The target was a DUF177 domain-containing protein from unclassified Flavobacteriales.

Target sequence: MYSLKLNKENFNKKIKFEISDEFFETYTFDRFENAKLQISLFLERKGVSSNYLLKFKLEGILIDIACDICGDNLDFKINNETEFIVKESTKINNSDDEIIFIDPKQKVIELNQFFYELIYISIPQRITHETSKSECNIEMLRLIEKYKENKKIDTSSWDKLKELKID

Starting antibody Fv, numbered sequentially along each chain: VH: QVQLVQSGAEVKKPGASVKVSCKASGYISRFYNLHWVRQAPGQRLEWMGWILLYYGNTRYSQKFQDRVTITRDTSTTTAYMELSSLRSEDTAVYYCALKNAVYSYTTLDIWGQGTMVTVSS VL: DIVMTQSPDSLAVSLGERATINCKSSQSLLDKDVDLSYLAWYQQKPGQPPNLLIYWASYRYSGVPDRFSGSGSGTDFTLTISSLQAEDVAVYYCHQNYSPPETFGGGTKVEIK

Predicted starting complex, target first:
Amino acid sequence: MYSLKLNKENFNKKIKFEISDEFFETYTFDRFENAKLQISLFLERKGVSSNYLLKFKLEGILIDIACDICGDNLDFKINNETEFIVKESTKINNSDDEIIFIDPKQKVIELNQFFYELIYISIPQRITHETSKSECNIEMLRLIEKYKENKKIDTSSWDKLKELKID
Amino acid sequence: QVQLVQSGAEVKKPGASVKVSCKASGYISRFYNLHWVRQAPGQRLEWMGWILLYYGNTRYSQKFQDRVTITRDTSTTTAYMELSSLRSEDTAVYYCALKNAVYSYTTLDIWGQGTMVTVSS
Amino acid sequence: DIVMTQSPDSLAVSLGERATINCKSSQSLLDKDVDLSYLAWYQQKPGQPPNLLIYWASYRYSGVPDRFSGSGSGTDFTLTISSLQAEDVAVYYCHQNYSPPETFGGGTKVEIK
Repeated sequence: MYSLKLNKENFNKKIKFEISDEFFETYTFDRFENAKLQISLFLERKGVSSNYLLKFKLEGILIDIACDICGDNLDFKINNETEFIVKESTKINNSDDEIIFIDPKQKVIELNQFFYELIYISIPQRITHETSKSECNIEMLRLIEKYKENKKIDTSSWDKLKELKID
Repeated sequence: QVQLVQSGAEVKKPGASVKVSCKASGYISRFYNLHWVRQAPGQRLEWMGWILLYYGNTRYSQKFQDRVTITRDTSTTTAYMELSSLRSEDTAVYYCALKNAVYSYTTLDIWGQGTMVTVSS
Repeated sequence: DIVMTQSPDSLAVSLGERATINCKSSQSLLDKDVDLSYLAWYQQKPGQPPNLLIYWASYRYSGVPDRFSGSGSGTDFTLTISSLQAEDVAVYYCHQNYSPPETFGGGTKVEIK
């Protein structure tokens, strides 16, 4: 799914990943049906140290989350960051969750669980129209229906594009 | 190194359920996923599903998804596999195994000893 | 589902001779982004769980003797035991973790001739 080569070309630059629908089929979430997420990765090597810093930044929108007050769906904008220390070591007995030990012969690191964890921790326990800086009510739905009408064509994702009822 | 110790052998009748336990002896990083794999006598290994031990998310083989439930108890570092509506063809050794999600190039590198489940009338 | 086909079903080899086991997948196991095939080899002795030998088609797992080697990419893979030892008598399985459900080959039983 998502992997990164640990070569000189990938150190000290930002690498962007678009999170696919296939990822969510494997790593499922109960809180939303759809999402448009991007994760940026920065792999930082400090000098000749065998240590790296692995930095992640999540940006995007979770789609069709139920408001915890009114039950109406809303779209929720999320942003978060996390980082890990990666140490090269021939002893691959991880006793510390904050430090990732990898074999120096390892050329690739798998990113899927880092992505899952970052998304998981970025979802607040409580999501409401107030916390999303929107309002629960009919007026808001009316405005959203106008925007959805302008975005009626769904070419590459689920056919969940809601048709507006008869004008 | 982490060791996986499974519950003992079981004999069941058709239509019953079985619940096999798999206890980790030692520390498990949150980057380990636990898999269940079975092997009928003289047959190939058959993957059943996995669980993200830390988060509890599960993925099942479509063959088993109607009958299998994988759970865990984080306080005892124990995973469970329950198979319902047993048939004679479910007679097999059931293994739990660990995969490190960061090193998914390393597939199933730590295995439990296996649990024999015999289904007979 | 990705079908894994091993050949031969059984193999008898004299001590110190080469054993060669083949595995073919119904779909490519190659991840083009990292240029690696998600193919593993396991050894299983009677009454024991499988032991990992090879991952990414050709990388020996820690502690595995260097007489074990893997080769191949995409759909065709080979496990070679360069000089068979008595302790190598076992059943050998290939395994793909490219796409769920993960699947195993039918096994190859290796015996001393």

Every structure and change in binding described here came from computer prediction, not from experiment.

The first design combined VH F31H and VH Y103T, and predicted binding was improved. In CDR-H1, F31 had rested against target I100, Q113 and F114. The histidine kept I100, reached F84, and hydrogen-bonded to target E117 and the D97 backbone, although VH Y55 lost its own bond to E117. In CDR-H3, threonine gave up the tyrosine's packing on target I92, F101 and I102 and made a backbone hydrogen bond to Q106. A polar ring plausibly suited the acidic surroundings of VH 31, but neither replacement was tested alone. Both entered the running best.

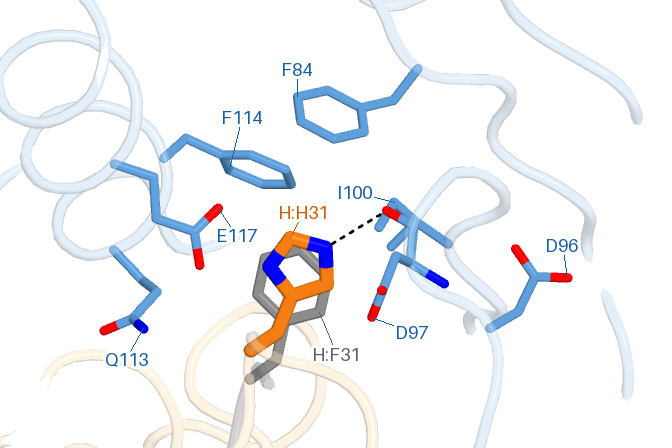
VH F31H near target F84, D97, I100 and E117, with the old side chain gray, the new one orange and target residues blue. In every panel, a dashed line is a polar contact in that particular model; the text goes by what most predictions agree on, which may be fewer bonds.

Next came VH Y27D with VH R30L, which scored far below the running best. VH Y27 had touched target S95 and hydrogen-bonded to D97, while VH R30 formed salt bridges with target D97, E98 and E117. The variant could not be placed reliably. Removing a positive charge and adding a negative one probably made a poor match for this acidic patch.

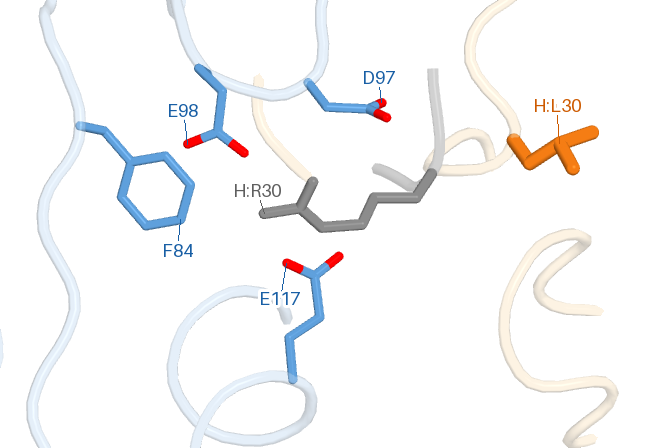
VH R30L, overlaid on the earlier pose, with target D97, E98 and E117.

VH L52M, in CDR-H2, was favored by the calculation. Leucine had touched only target Y116, whereas methionine also reached target Y27 and Q113, probably because its longer, flexible chain fitted between them. Elsewhere, VL Y59 met target K105, and VH R30 lost its salt bridge to E117. The methionine was carried forward.

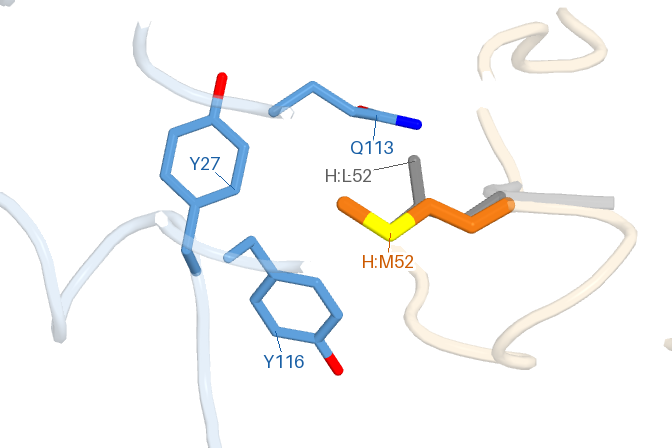
VH L52M with target Y27, Q113 and Y116.

With VH Y27L and VH S104E, predicted binding was reduced. Leucine only grazed target N94 and S95 and could not supply the tyrosine's hydrogen bond to D97. Neither side chain at VH 104 held a consistent contact, so the lost tyrosine was the more visible explanation.

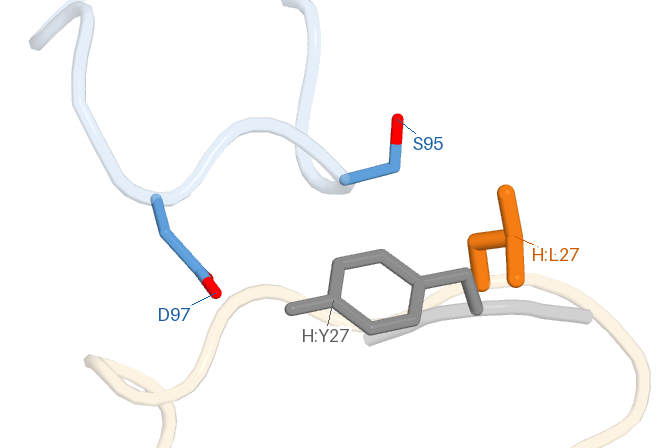
VH Y27L with target S95 and D97.

The pairing of VH R30K and VH H31Y was disfavored. Lysine formed a salt bridge with target E117 in place of arginine's bridges to D97 and E98. Tyrosine kept the histidine's bond to E117 but lost its contacts with F84 and D97. VH Y27 and S29 also shed contacts with target residues 95 to 97, suggesting a looser hold on that loop.

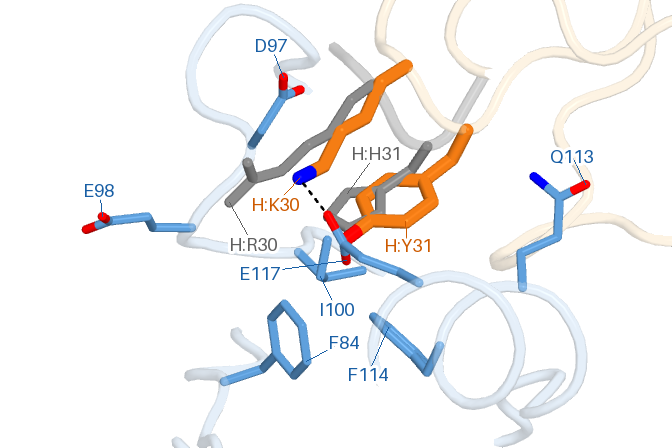
VH H31Y and R30K with target F84, D97, E98 and E117.

VH Y32N together with VL Y38R was strongly disfavored. VH Y32 had lain against target N94, and VL Y38, in CDR-L1, had hydrogen-bonded to target E110. Arginine might seem a natural partner for that glutamate, but the model found no dependable arrangement for the complex.

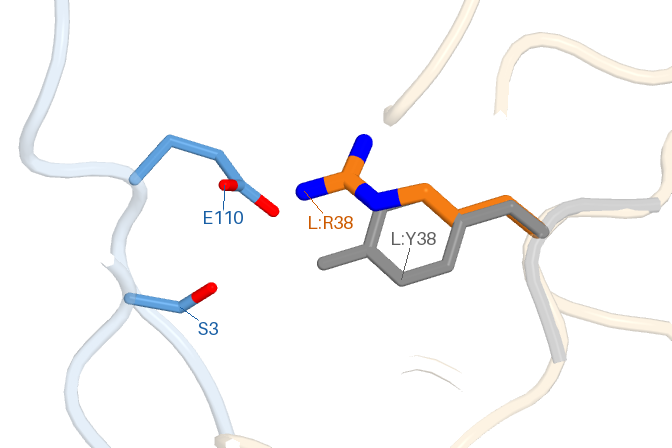
VL Y38R, overlaid on the earlier pose, with target S3 and E110.

Another design paired VH Y32N with VL Y38Q, and it too scored far below the running best. Glutamine could in principle have kept the bond to target E110, yet the placement was again uncertain. Suspicion fell on the shared VH replacement, though both designs had also removed the VL tyrosine.

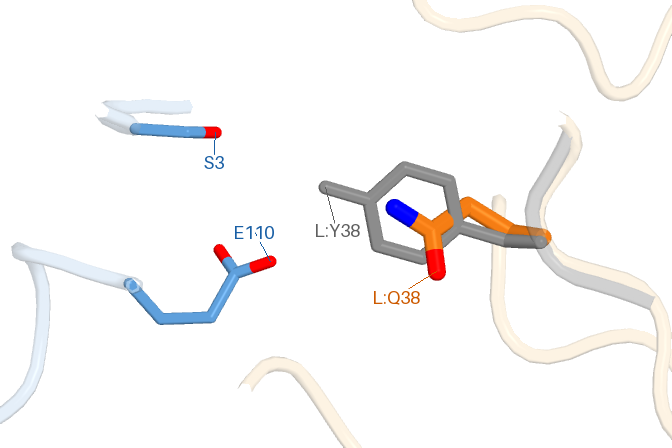
VL Y38Q, overlaid on the earlier pose, with target S3 and E110.

On its own, VH T103K sharply reduced predicted binding. Threonine had by now settled against target I102, while lysine merely brushed I92, N93 and F101. VH Y27 and S29 lost contacts with the target's 95 to 97 loop, which new VL contacts with D103 and Q106 did not offset. A long, charged side chain seemed ill suited to this largely hydrophobic spot.

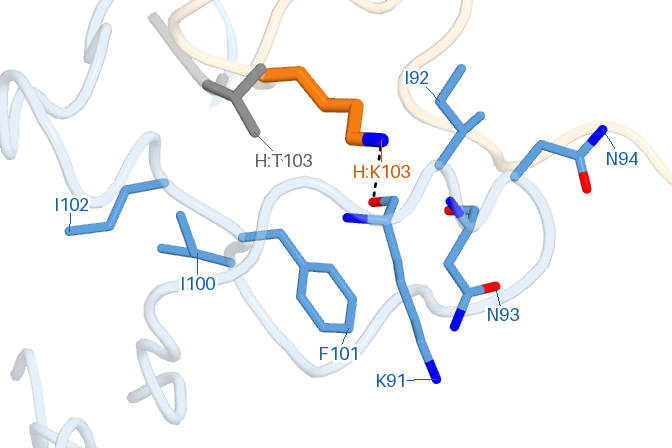
VH T103K with target I92, N93, F101 and I102.

The single replacement VH Y32T was heavily disfavored. With the tyrosine's packing on target N94 removed, no credible binding mode emerged. That modest contact hardly explained so large an effect, and the ring may also have supported the shape of the binder's loops. Losing it could have been enough to undo the designs containing VH Y32N.

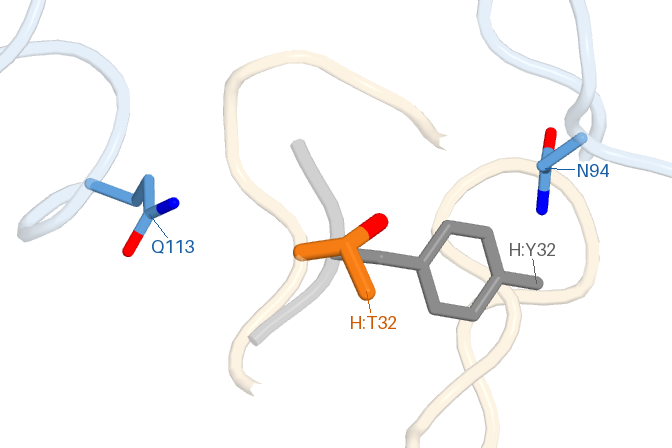
VH Y32T, overlaid on the earlier pose, with target N94 and Q113.

VH S29N with VL V34D scored below the running best. The serine had hydrogen-bonded to target D97 and the D96 backbone. Asparagine bonded to the N94 backbone instead, and VH Y27 and H31 lost their packing on D97. In CDR-L1, valine had covered target S3, K5 and V108, but aspartate kept only V108 and made no salt bridge with K5. Either disturbance could have been responsible.

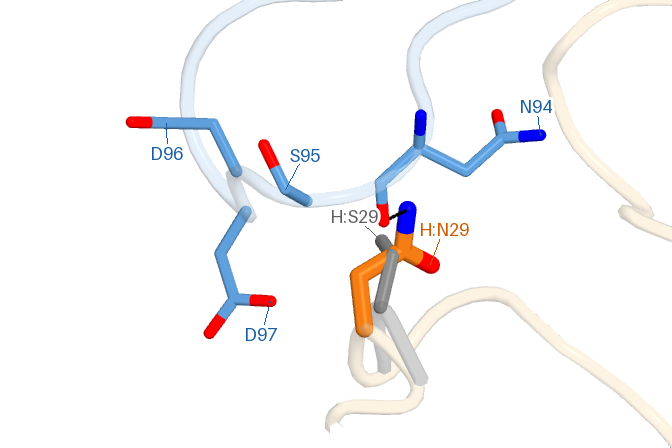
VH S29N with target N94, S95, D96 and D97.

For VH S29F plus VH Y32K, predicted binding was greatly reduced, and the model could not settle on a complex. Phenylalanine put bulk where serine had hydrogen-bonded to the target's D96 and D97, while lysine removed the ring beside N94. Since losing VH Y32 had already been so costly, this said little about the phenylalanine.

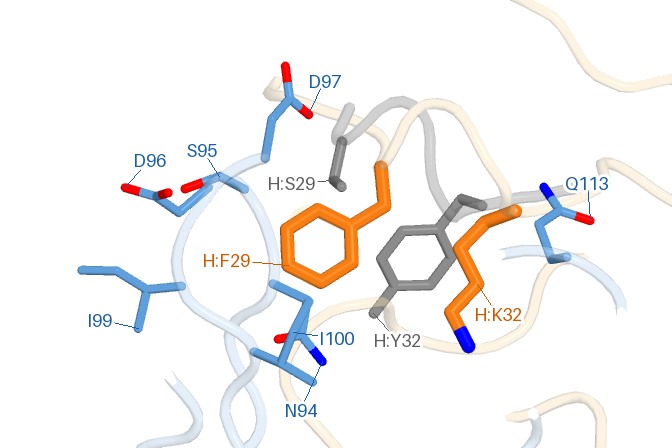
VH S29F and Y32K, overlaid on the earlier pose, with target N94 through D97.

The calculation strongly disfavored VH Y32A with VL Y38L. These replacements removed the ring at target N94 and the hydroxyl that bonded to target E110, leaving no trustworthy pose. Designs with alanine, asparagine, threonine or lysine at VH 32 had all fared alike.

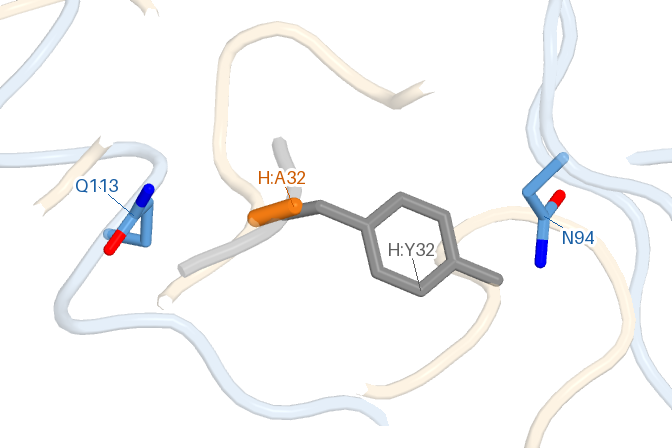
VH Y32A, overlaid on the earlier pose, with target N94 and Q113.

VH N57F with VL D33N scored above the running best. In CDR-H2, asparagine had hydrogen-bonded to target T28 and touched Y116. Phenylalanine gave up those bonds and packed against target Y27, T28 and Y116, an aromatic neighborhood that plausibly suited a ring. VL 33 had little target contact before or after, though nearby VL V34 gained target L4 and VL D31 came close to the like-charged E110. VH S104 gained a bond to the Q106 backbone, and VH R59 lost one to T26. The phenylalanine looked the likelier contributor, but was never isolated. Both replacements were kept.

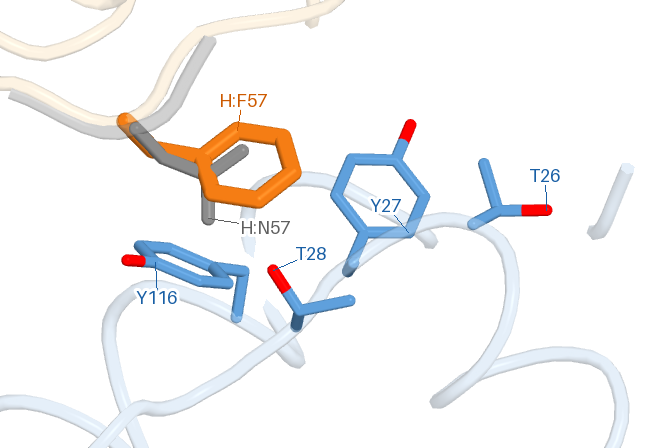
VH N57F with target T26, Y27, T28 and Y116.

Predicted binding was reduced by VH V102D. This CDR-H3 valine had nestled against target I100, Q113 and F114, with a main-chain hydrogen bond to E110. Aspartate lost that bond and scarcely reached I100 and F114, as might be expected of a charge at a hydrophobic site.

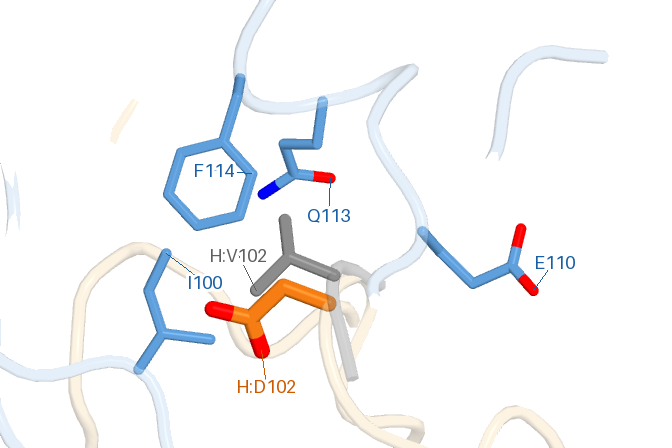
VH V102D with target I100, E110, Q113 and F114.

The design with VH R30W and VL Y38D was disfavored. Tryptophan spread over target F84, D97, Q113, F114 and E117, but the salt bridges to D97 and E98 disappeared, and VH H31 lost its contacts with F84, F114 and E117. The large ring seemed to take over its neighbor's place. Meanwhile, aspartate at VL 38 abandoned the tyrosine's contacts with target M1 and E110, so the cost could not be assigned to either replacement.

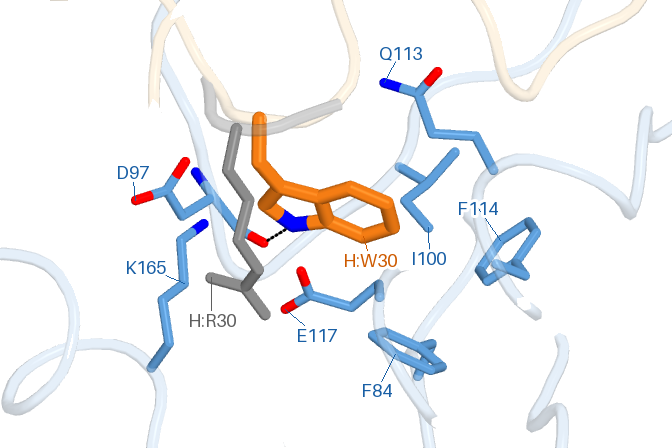
VH R30W with target F84, D97, Q113, F114 and E117.

VL Y61W, in CDR-L2, left predicted binding essentially unchanged. Either ring packed against target I92, and contacts gained elsewhere came with others lost. The larger ring apparently added little, and the running best kept its tyrosine.

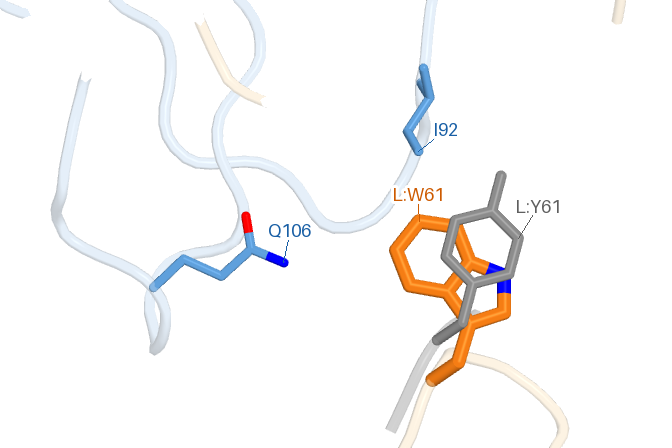
VL Y61W with target I92 and Q106.

VH R30K with VH S104K scored below the running best. Lysine at VH 30 still touched target D97 but lacked the salt bridges to D97 and E98, so charge alone did not seem to substitute for arginine's broad guanidinium group. At VH 104, lysine rested on target D103, losing the serine's hydrogen bonds to the D103 and Q106 backbone.

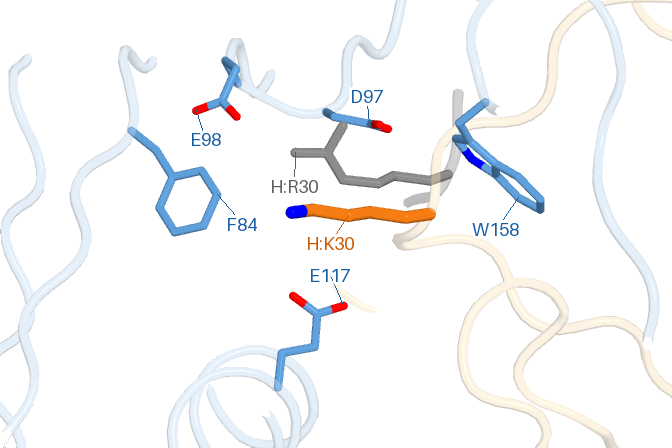
VH R30K with target D97, E98 and E117.

The best design overall therefore carried VH F31H, L52M, N57F and Y103T, with VL D33N. It scored far above the starting design, and its interface was predicted with confidence.

Final sequence: VH: QVQLVQSGAEVKKPGASVKVSCKASGYISRHYNLHWVRQAPGQRLEWMGWIMLYYGFTRYSQKFQDRVTITRDTSTTTAYMELSSLRSEDTAVYYCALKNAVTSYTTLDIWGQGTMVTVSS VL: DIVMTQSPDSLAVSLGERATINCKSSQSLLDKNVDLSYLAWYQQKPGQPPNLLIYWASYRYSGVPDRFSGSGSGTDFTLTISSLQAEDVAVYYCHQNYSPPETFGGGTKVEIK

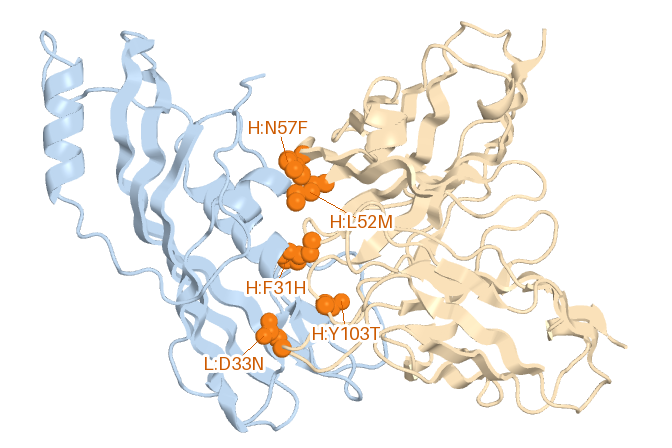
The final complex, with the target pale blue, the binder pale orange and side chains that differ from the start as orange spheres.

So what does this target want from a binder? At its acidic N94 to E98 loop and nearby E117, the predictions favored a CDR-H1 rich in hydrogen-bond donors: VH Y27, a small S29, a salt-bridging R30 and H31. These preferences came from paired replacements, whereas the need for VH Y32 also showed up in isolation.

Against target Y27 and Y116, the predictions favored hydrophobic packing from methionine at VH 52 and, less certainly, phenylalanine at VH 57. Around target I100, I102 and F114, they favored compact, uncharged side chains, with valine at VH 102 and threonine at VH 103. The favored designs also kept VH S104 for backbone hydrogen bonds, VL V34 against target V108 and VL Y38 bonded to target E110, while either tyrosine or tryptophan served at VL 61.

What the predictions most clearly disfavored was removing the VH 32 ring, putting charge into VH 102 or 103 beside hydrophobic target residues, and loosening the hold of CDR-H1 on the acidic loop.